# Tuning a helical minibinder against a bacterial HAD family hydrolase

The starting design was an 86-residue minibinder with three helices, set against a helix and several loops of its target, a bacterial HAD family hydrolase. The binder's second helix ran across the loops, while its first and third met the target's helix.

Target sequence: MDKNRKSMMRKVFLFDWGDTIMRNFPCETGKMNTWKKVDTMPNAQEMLKKLSKSYDCYIATNAKDSFKKDIIEALERVKINKFFKDIFCFNEIGFLKPSSEYFDKIIRQLDVTKAEIVMIGDNLETDIRGAQENGIESILYDYNNNHQDYNGNRITNLLEILELYSIQIN

Starting binder: QTVELDPEERRIAQLARRARRQLRAAEARARRSSDRGEQERAFRREFQLRRQLFSLYNQLRQRFRAKGIEFSDRLEFLEALRQALA

Structure prediction before any mutation:
Amino acid sequence: MDKNRKSMMRKVFLFDWGDTIMRNFPCETGKMNTWKKVDTMPNAQEMLKKLSKSYDCYIATNAKDSFKKDIIEALERVKINKFFKDIFCFNEIGFLKPSSEYFDKIIRQLDVTKAEIVMIGDNLETDIRGAQENGIESILYDYNNNHQDYNGNRITNLLEILELYSIQIN
Amino acid sequence: QTVELDPEERRIAQLARRARRQLRAAEARARRSSDRGEQERAFRREFQLRRQLFSLYNQLRQRFRAKGIEFSDRLEFLEALRQALA
């Protein structure tokens, strides 16, 4: 475990939380860790298991009501917390996507460059255009296939990330 | 699902295959480099090539959709292209 972390690639992956990694059930209210049922988006566990062997992965969310501990609890309920190095929520960062301050603070905290970050999310304005305006590579996760006309990097299945970044699918 | 490529679709698919090979070369350079500046240049090249690839794949998907051909995901799409160019 620690030996694999020391040989990790310098590029890091930021994932939005709701509707990207974990399902957002519209009928639920309050913090996700308190919901009766929590679930991952399809293939999230397999994708994270394989991706995190080579790249550090992070949650990057606009969630305000959920502190880092709450988000960790939700991720533990679906057994994927182990794949994330850290969680960047509002209570930790003090800014929101798509602001440049949000991404700048993460860049400084991780000691990386803009060329060393990929933002993956489902929200075209906050995740994708926010990252693009900050010079950061972005991938739109369009699970419902509602953005076929989007002319940038777009996926509908999280396993496509493995092919995009040349990670062997066994 | 197998596909037959018309001459323009074949040209686009061949350009995508070349861009993908260039992307793999940039990724390999980043992995073997100990110089952060060289790594950053490789990462920027990867970004450029991924954008090029998505543009080429989107052109193919739009043409296929006009013919009533759709794929459930990217991996099925890529396999169909590989077989058509074989």
């Amino acid at each position: 475990m620690d030996k694999n972390r020391k040989s990790m690639m310098r590029k890091v992956f930021l994932f939005d939380w709701g509707d990207t990694i974990m399902r957002n059930f519209p009928c639920e209210t309050g913090k996700m860790n308190t919901w009766k049922k929590v679930d991952t988006m399809p293939n999230a566990q397999e994708m994270l298991k394989k991706l995190s062997k080579s790249y550090d992965c992070y949650i990057a969310t606009n969630a305000k009501d959920s502190f880092k501990k709450d988000i960790i609890e939700a991720l533990e309920r679906v057994k994927i917390n182990k794949f994330f190095k850290d969680i960047f929520c509002f209570n930790e960062i003090g800014f929101l996507k798509p602001s440049s301050e949000y991404f700048d603070k993460i860049i400084r905290q991780l000691d990386v460059t803009k060329a060393e970050i990929v933002m993956i999310g489902d929200n075209l304005e906050t995740d994708i255009r926010g990252a693009q305006e900050n010079g950061i590579e972005s991938i739109l996760y369009d699970y419902n296939n509602n953005h076929q006309d989007y002319n940038g990097n777009r996926i509908t299945n999280l396993l496509e990330i493995l092919e995009l970044y040349s990670i062997q699918i066994n | 699902q197998t596909v037959e490529l018309d001459p323009e679709e074949r040209r686009i698919a061949q350009l995508a295959r070349r861009a993908r090979r260039q992307l793999r070369a940039a990724e390999a350079r980043a992995r073997r480099s100990s110089d952060r500046g060289e790594q950053e240049r490789a990462f920027r090249r990867e970004f450029q090539l991924r954008r090029q690839l998505f543009s080429l794949y989107n052109q193919l998907r739009q043409r296929f959709r006009a013919k009533g051909i759709e794929f459930s995901d990217r991996l099925e799409f890529l396999e169909a292209l590989r077989q058509a160019l074989a």

The structures and effects on binding described here came from computation, so they are plausible guesses and not measurements. Each variant was built from the best design so far, the parent sequence, and compared with it.

## 1. Phenylalanine 54 to tyrosine

Phe54, on the binder's second helix, lay against the target's Gly152, Asn153 and Arg154. Tyrosine was predicted to be harmless but no better, and the parent sequence stayed. The ring kept its neighbors and added a hydrogen bond to the target's Arg154 backbone, without evident benefit.

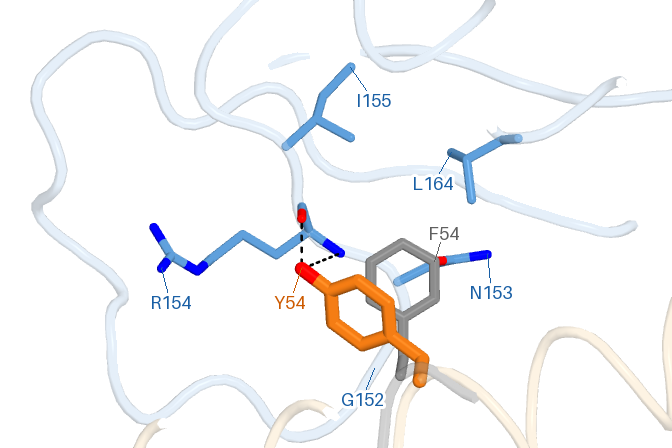
Phenylalanine 54 (old side chain, gray) to tyrosine (new, orange), with target residues Gly152 to Ile155 and Leu164 in blue. Here and below, any dashes link polar atoms that lie close in one sampled model; a bond that most other predictions lack is treated as absent in the text.

## 2. Arginine 65 to serine

Further along that helix, Arg65 only grazed the target's Gln148. The prediction for serine was neutral, and it was not kept. It made no lasting contact, suggesting that little depended on this position.

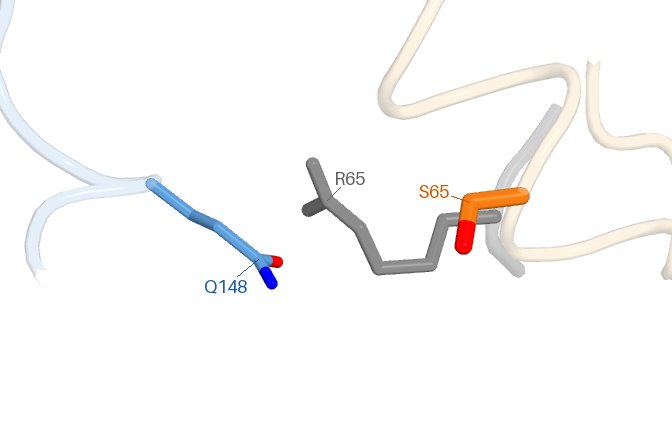
Arginine 65 to serine, beside the target's Gln148.

## 3. Arginine 36 to proline and phenylalanine 54 to arginine

Arg36, early in the second helix, touched the target's Arg10, hydrogen-bonded to its Asp111 backbone and formed a salt bridge with its Glu116. Phe54 covered the target loop around Asn153. Together, the substitutions were predicted to be very harmful, leaving no reliable binding pose. Proline may have disturbed the helix, or the new arginine may have been repelled by the target's Arg154.

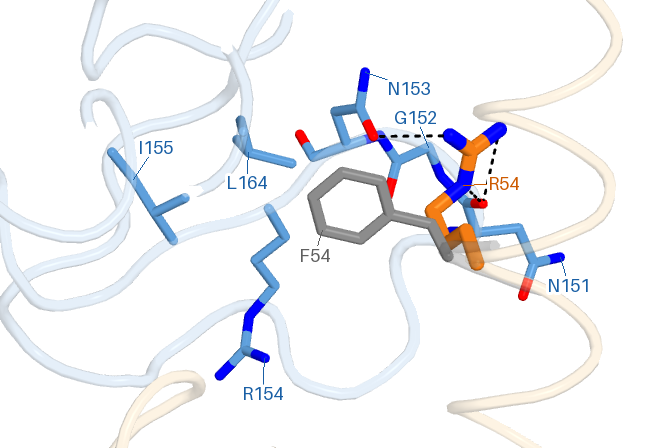
Phenylalanine 54 to arginine, with the target's Asn151 to Ile155 and Leu164.

## 4. Leucine 23 to tyrosine

Leu23, on the first helix, made only glancing contact with the target's Leu164. Tyrosine was predicted to do great harm, and the binder could not be placed with confidence. So slight a contact does not explain this, though the larger ring may have lacked room.

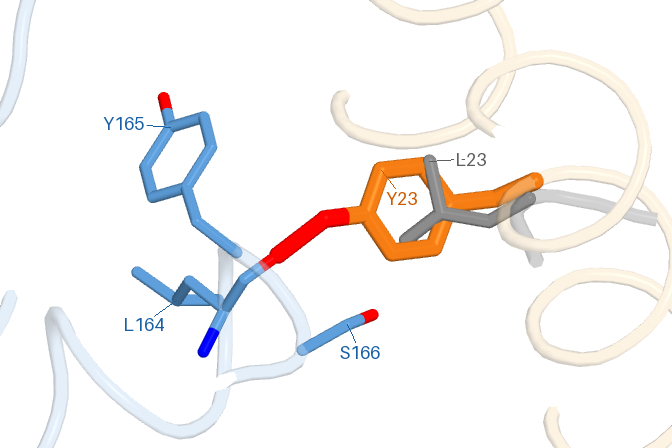
Leucine 23 to tyrosine, near the target's Leu164, Tyr165 and Ser166.

## 5. Arginine 74 to lysine

From the third helix, Arg74 rested on the target's Glu160 and Leu164 and formed a salt bridge with its Glu163. Lysine was predicted to be very harmful despite having the same charge. It paired with the target's Glu160 and lost the other partners. Arginine's longer reach and broad, flat tip probably spanned this acidic patch in a way lysine could not.

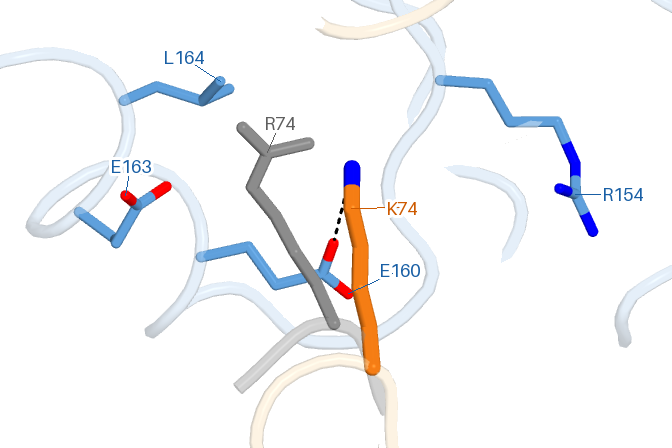
Arginine 74 to lysine, with the target's Arg154, Glu160, Glu163 and Leu164.

## 6. Phenylalanines 43 and 47 to tyrosine and arginine 50 to leucine

These residues lined one face of the second helix. Phe43 touched the target's Lys11, Ala115 and Glu116, and Phe47 its Ile136 and Glu137. Arg50 paired with the target's Glu137 and reached its Leu164 backbone and Tyr165. The combination came out as very harmful in the prediction, with no dependable pose. Losing arginine's polar bonds was one plausible cause, but no substitution was tested alone.

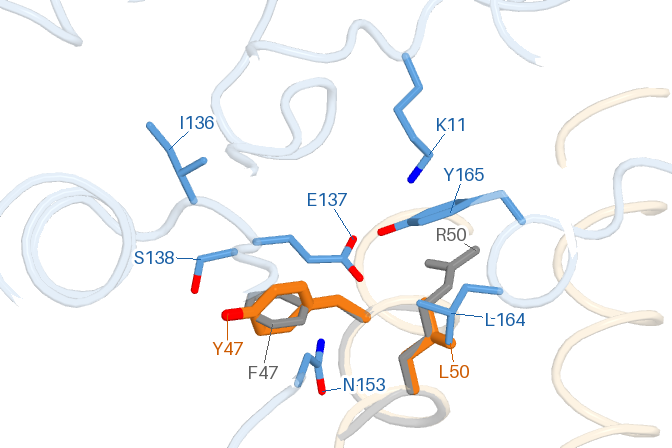
Arginine 50 to leucine and phenylalanine 47 to tyrosine, overlaid on the parent's pose, with target residues including Lys11, Glu137 and Tyr165.

## 7. Phenylalanine 43 to proline

This variant changed only Phe43, the ring lying on the target's Lys11, Ala115 and Glu116. Proline was predicted to be severely harmful, and no convincing complex emerged. It removes both the ring and a backbone hydrogen bond, so lost packing or a distorted helix could have been responsible.

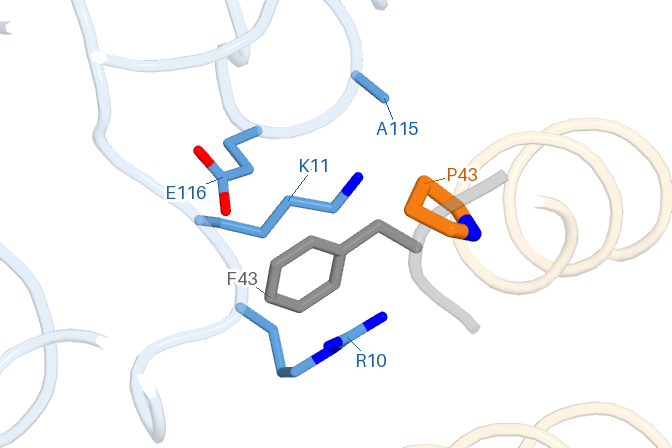
Phenylalanine 43 to proline, with the target's Arg10, Lys11, Ala115 and Glu116.

## 8. Arginine 31 to valine and phenylalanine 54 to lysine

Arg31, on the first helix, leaned on the target's Met9, while Phe54 met its Gly152 to Arg154 loop. The pair was predicted to be very harmful. The binder shifted pose, putting Val31 on the target's Ala115 and Lys54 on its Glu163. As in variant 3, a positive charge may have been a poor replacement for the ring, although both variants carried another substitution.

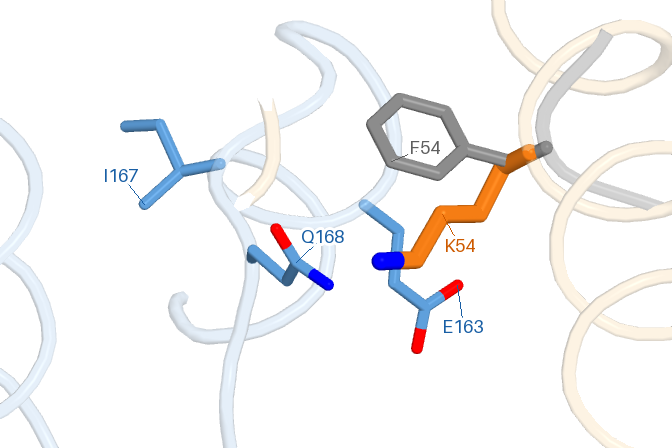
Phenylalanine 54 to lysine, with the old binder overlaid on the new pose beside the target's Glu163, Ile167 and Gln168.

## 9. Glutamate 27 to glutamine and leucine 75 to phenylalanine

Glu27, on the first helix, hydrogen-bonded to the target's Ser166, and Leu75, on the third, touched its Ile169. This pair was predicted to be helpful, and the variant became the parent sequence.

Gln27 bonded to the target's Leu164 backbone and lay against its Tyr165. Phe75 spread over the target's Leu159, Glu160, Glu163 and Ile169. An amide can donate a hydrogen bond where a carboxylate cannot, and a ring covers more surface than leucine, so either could have contributed.

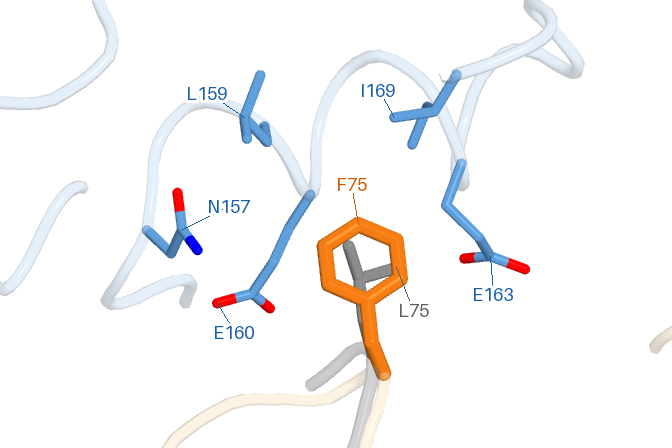
Leucine 75 to phenylalanine, with the target's Asn157, Leu159, Glu160, Glu163 and Ile169.

## 10. Arginine 36 to glutamine and phenylalanine 47 to tryptophan

In the new parent, Arg36 still met the target's Arg10, Asp111 and Glu116, and Phe47 touched its Glu137. The substitutions were predicted to be harmless, without a gain worth keeping. Gln36 retained only the target's Arg10, while Trp47 covered its Gly135 to Glu137. Either the effects cancelled or neither mattered much.

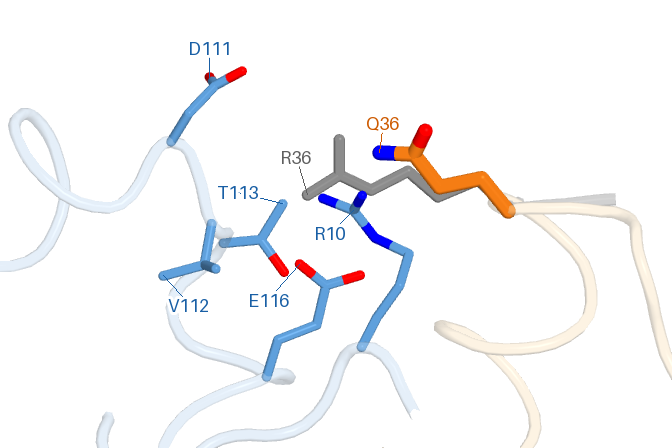
Arginine 36 to glutamine, with target residues including Arg10, Asp111 and Glu116.

## 11. Aspartate 73 to tyrosine

Asp73, in the loop before the third helix, hydrogen-bonded to the target's Asn157. Tyrosine was predicted to be harmful. It touched the same asparagine without the bond, suggesting that a short polar side chain fitted better.

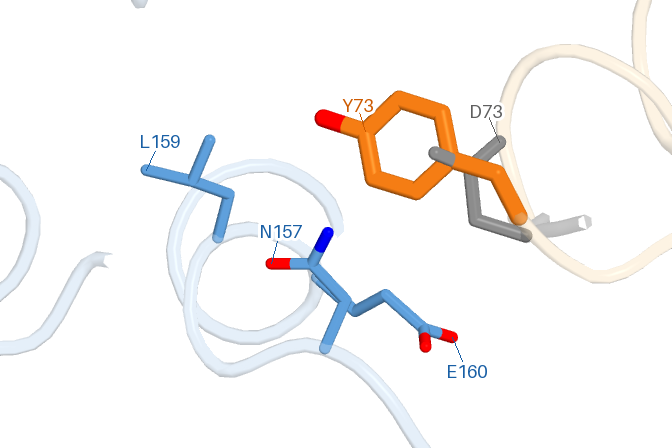
Aspartate 73 to tyrosine, with the target's Asn157, Leu159 and Glu160.

## 12. Serine 72 to alanine

In the same loop, Ser72 brushed the target's Thr156. Alanine made no appreciable predicted difference and was not adopted. It bonded to that threonine through its own backbone, so the serine hydroxyl seemed dispensable.

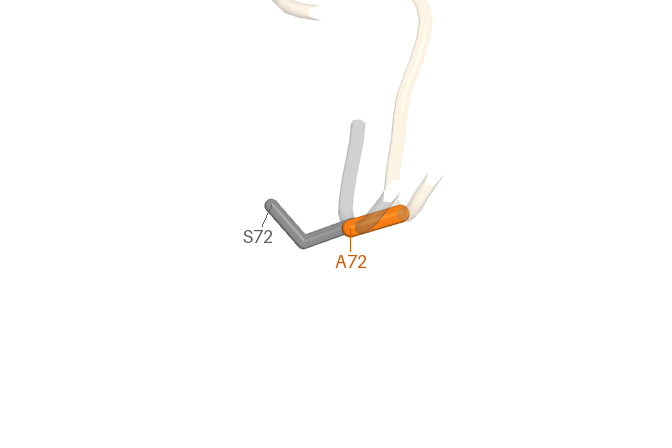
Serine 72 to alanine, with no target residue near enough to draw.

## 13. Arginine 20 to lysine, arginine 44 to glutamate and serine 72 to alanine

Arg20, on the first helix, formed a salt bridge with the target's Glu163. Arg44, on the second, lightly touched the target's Ala115, as Ser72 did its Thr156. The trio was predicted to be harmless, leaving the parent unchanged. Lys20 kept the salt bridge and Glu44 rested on the target's Ala115, so apparently little was lost.

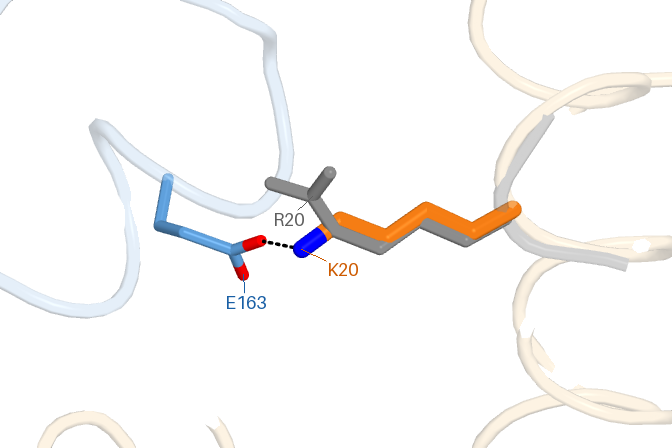
Arginine 20 to lysine, beside the target's Glu163.

## 14. Arginine 29 to alanine, phenylalanine 47 to alanine and glutamate 70 to glutamine

Neither Arg29, on the first helix, nor Glu70, in a loop, had a consistent target partner. Phe47 lay on the target's Glu137. Together the substitutions were predicted to be helpful, and all entered the parent sequence. Ala47 still touched that glutamate and the others stayed clear of the target, so the contacts did not explain the gain.

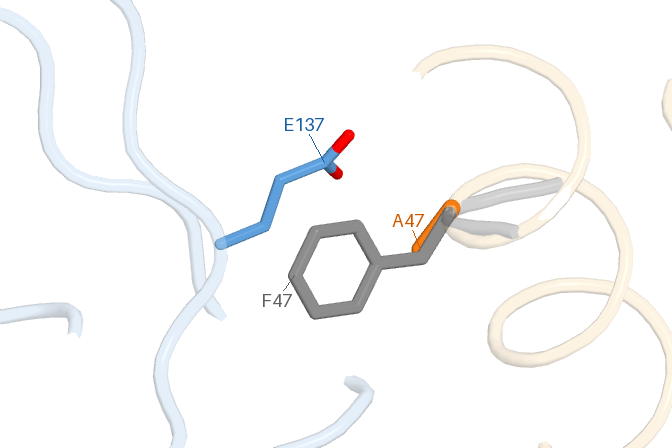
Phenylalanine 47 to alanine, beside the target's Glu137.

## 15. Phenylalanine 77 to leucine

Phe77, on the third helix, made no sustained contact with the target. Leucine was predicted to be helpful and was carried forward. It also stayed off the interface, but the binder's Phe54 now reached the target's Ile155, and the binder's Asp73 regained its bond to the target's Asn157. A change in packing within the binder may have settled these residues into place.

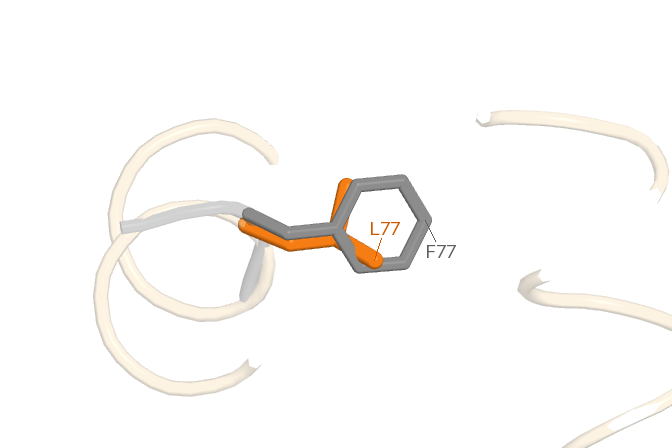
Phenylalanine 77 to leucine, with no target residue close enough to show.

## 16. Arginine 36 to histidine

Arg36 still bonded to the target's Asp111 and Glu116 while lying against its Arg10. Histidine was predicted to be neutral and was not retained. It kept only the contact with that target arginine, as glutamine had. Perhaps easing the repulsion between like charges offset the lost bonds.

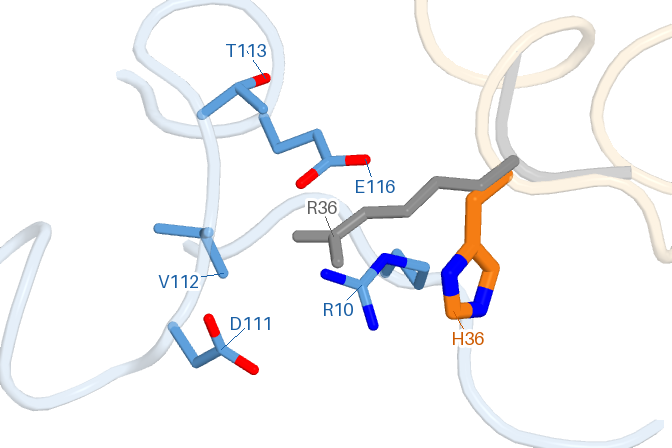
Arginine 36 to histidine, with target residues including Arg10, Asp111 and Glu116.

## 17. Arginines 20 and 24 to lysine

On the first helix, Arg20 paired with the target's Glu163, and Arg24 skimmed its Ser166. The lysines were predicted to be harmless, and the parent sequence stood. Both contacts survived, suggesting that neither required arginine's particular shape.

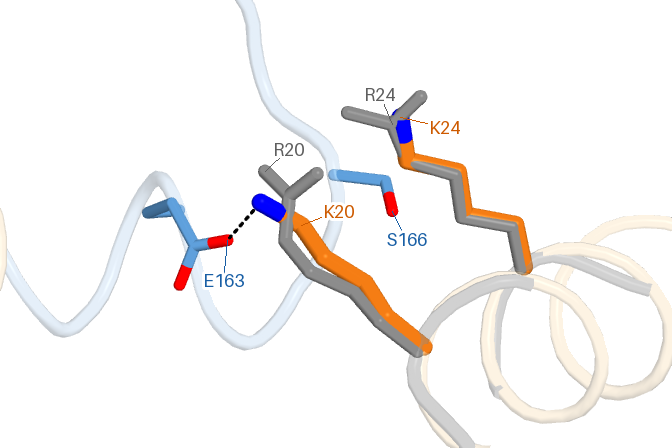
Arginines 20 and 24 to lysine, with the target's Glu163 and Ser166.

## What this target wants from a binder

The best design was variant 15, predicted to be far better than the start. It carried Gln27, Ala29, Ala47, Gln70, Phe75 and Leu77.

Final binder: QTVELDPEERRIAQLARRARRQLRAAQAAARRSSDRGEQERAFRREAQLRRQLFSLYNQLRQRFRAKGIQFSDRFELLEALRQALA

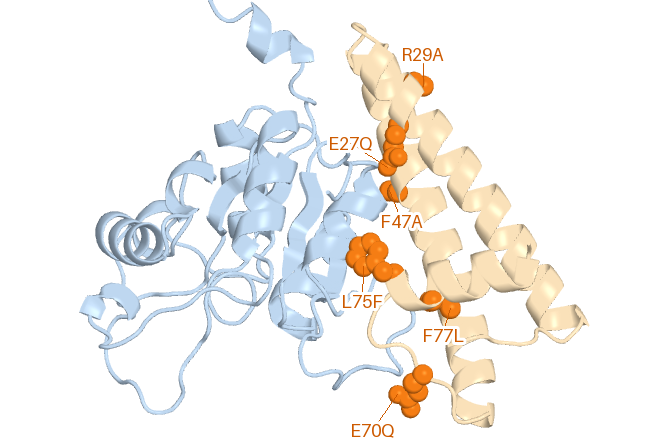
The final complex, with the target pale blue, the binder pale orange and side chains that differ from the start as orange spheres.

The predictions favored a close fit around the target's helix, from Leu159 to Tyr165. On the binder, that meant arginine specifically at 74, while either arginine or lysine served at 20. Glutamine at 27 and phenylalanine at 75 were favored as a pair, supplying a hydrogen-bond donor and a broad hydrophobic face. Aspartate was preferred to tyrosine at 73, and leucine to phenylalanine away from the interface at 77.

Across the target's loops, the favored binders kept Phe43, Arg50 and an aromatic ring at 54, though much of that evidence came from combined substitutions. Binder positions 36, 44, 47, 65 and 72 were more forgiving. The predictions argued against tyrosine at 23 and proline at 43 and, less directly, against proline at 36 or a positive charge at 54.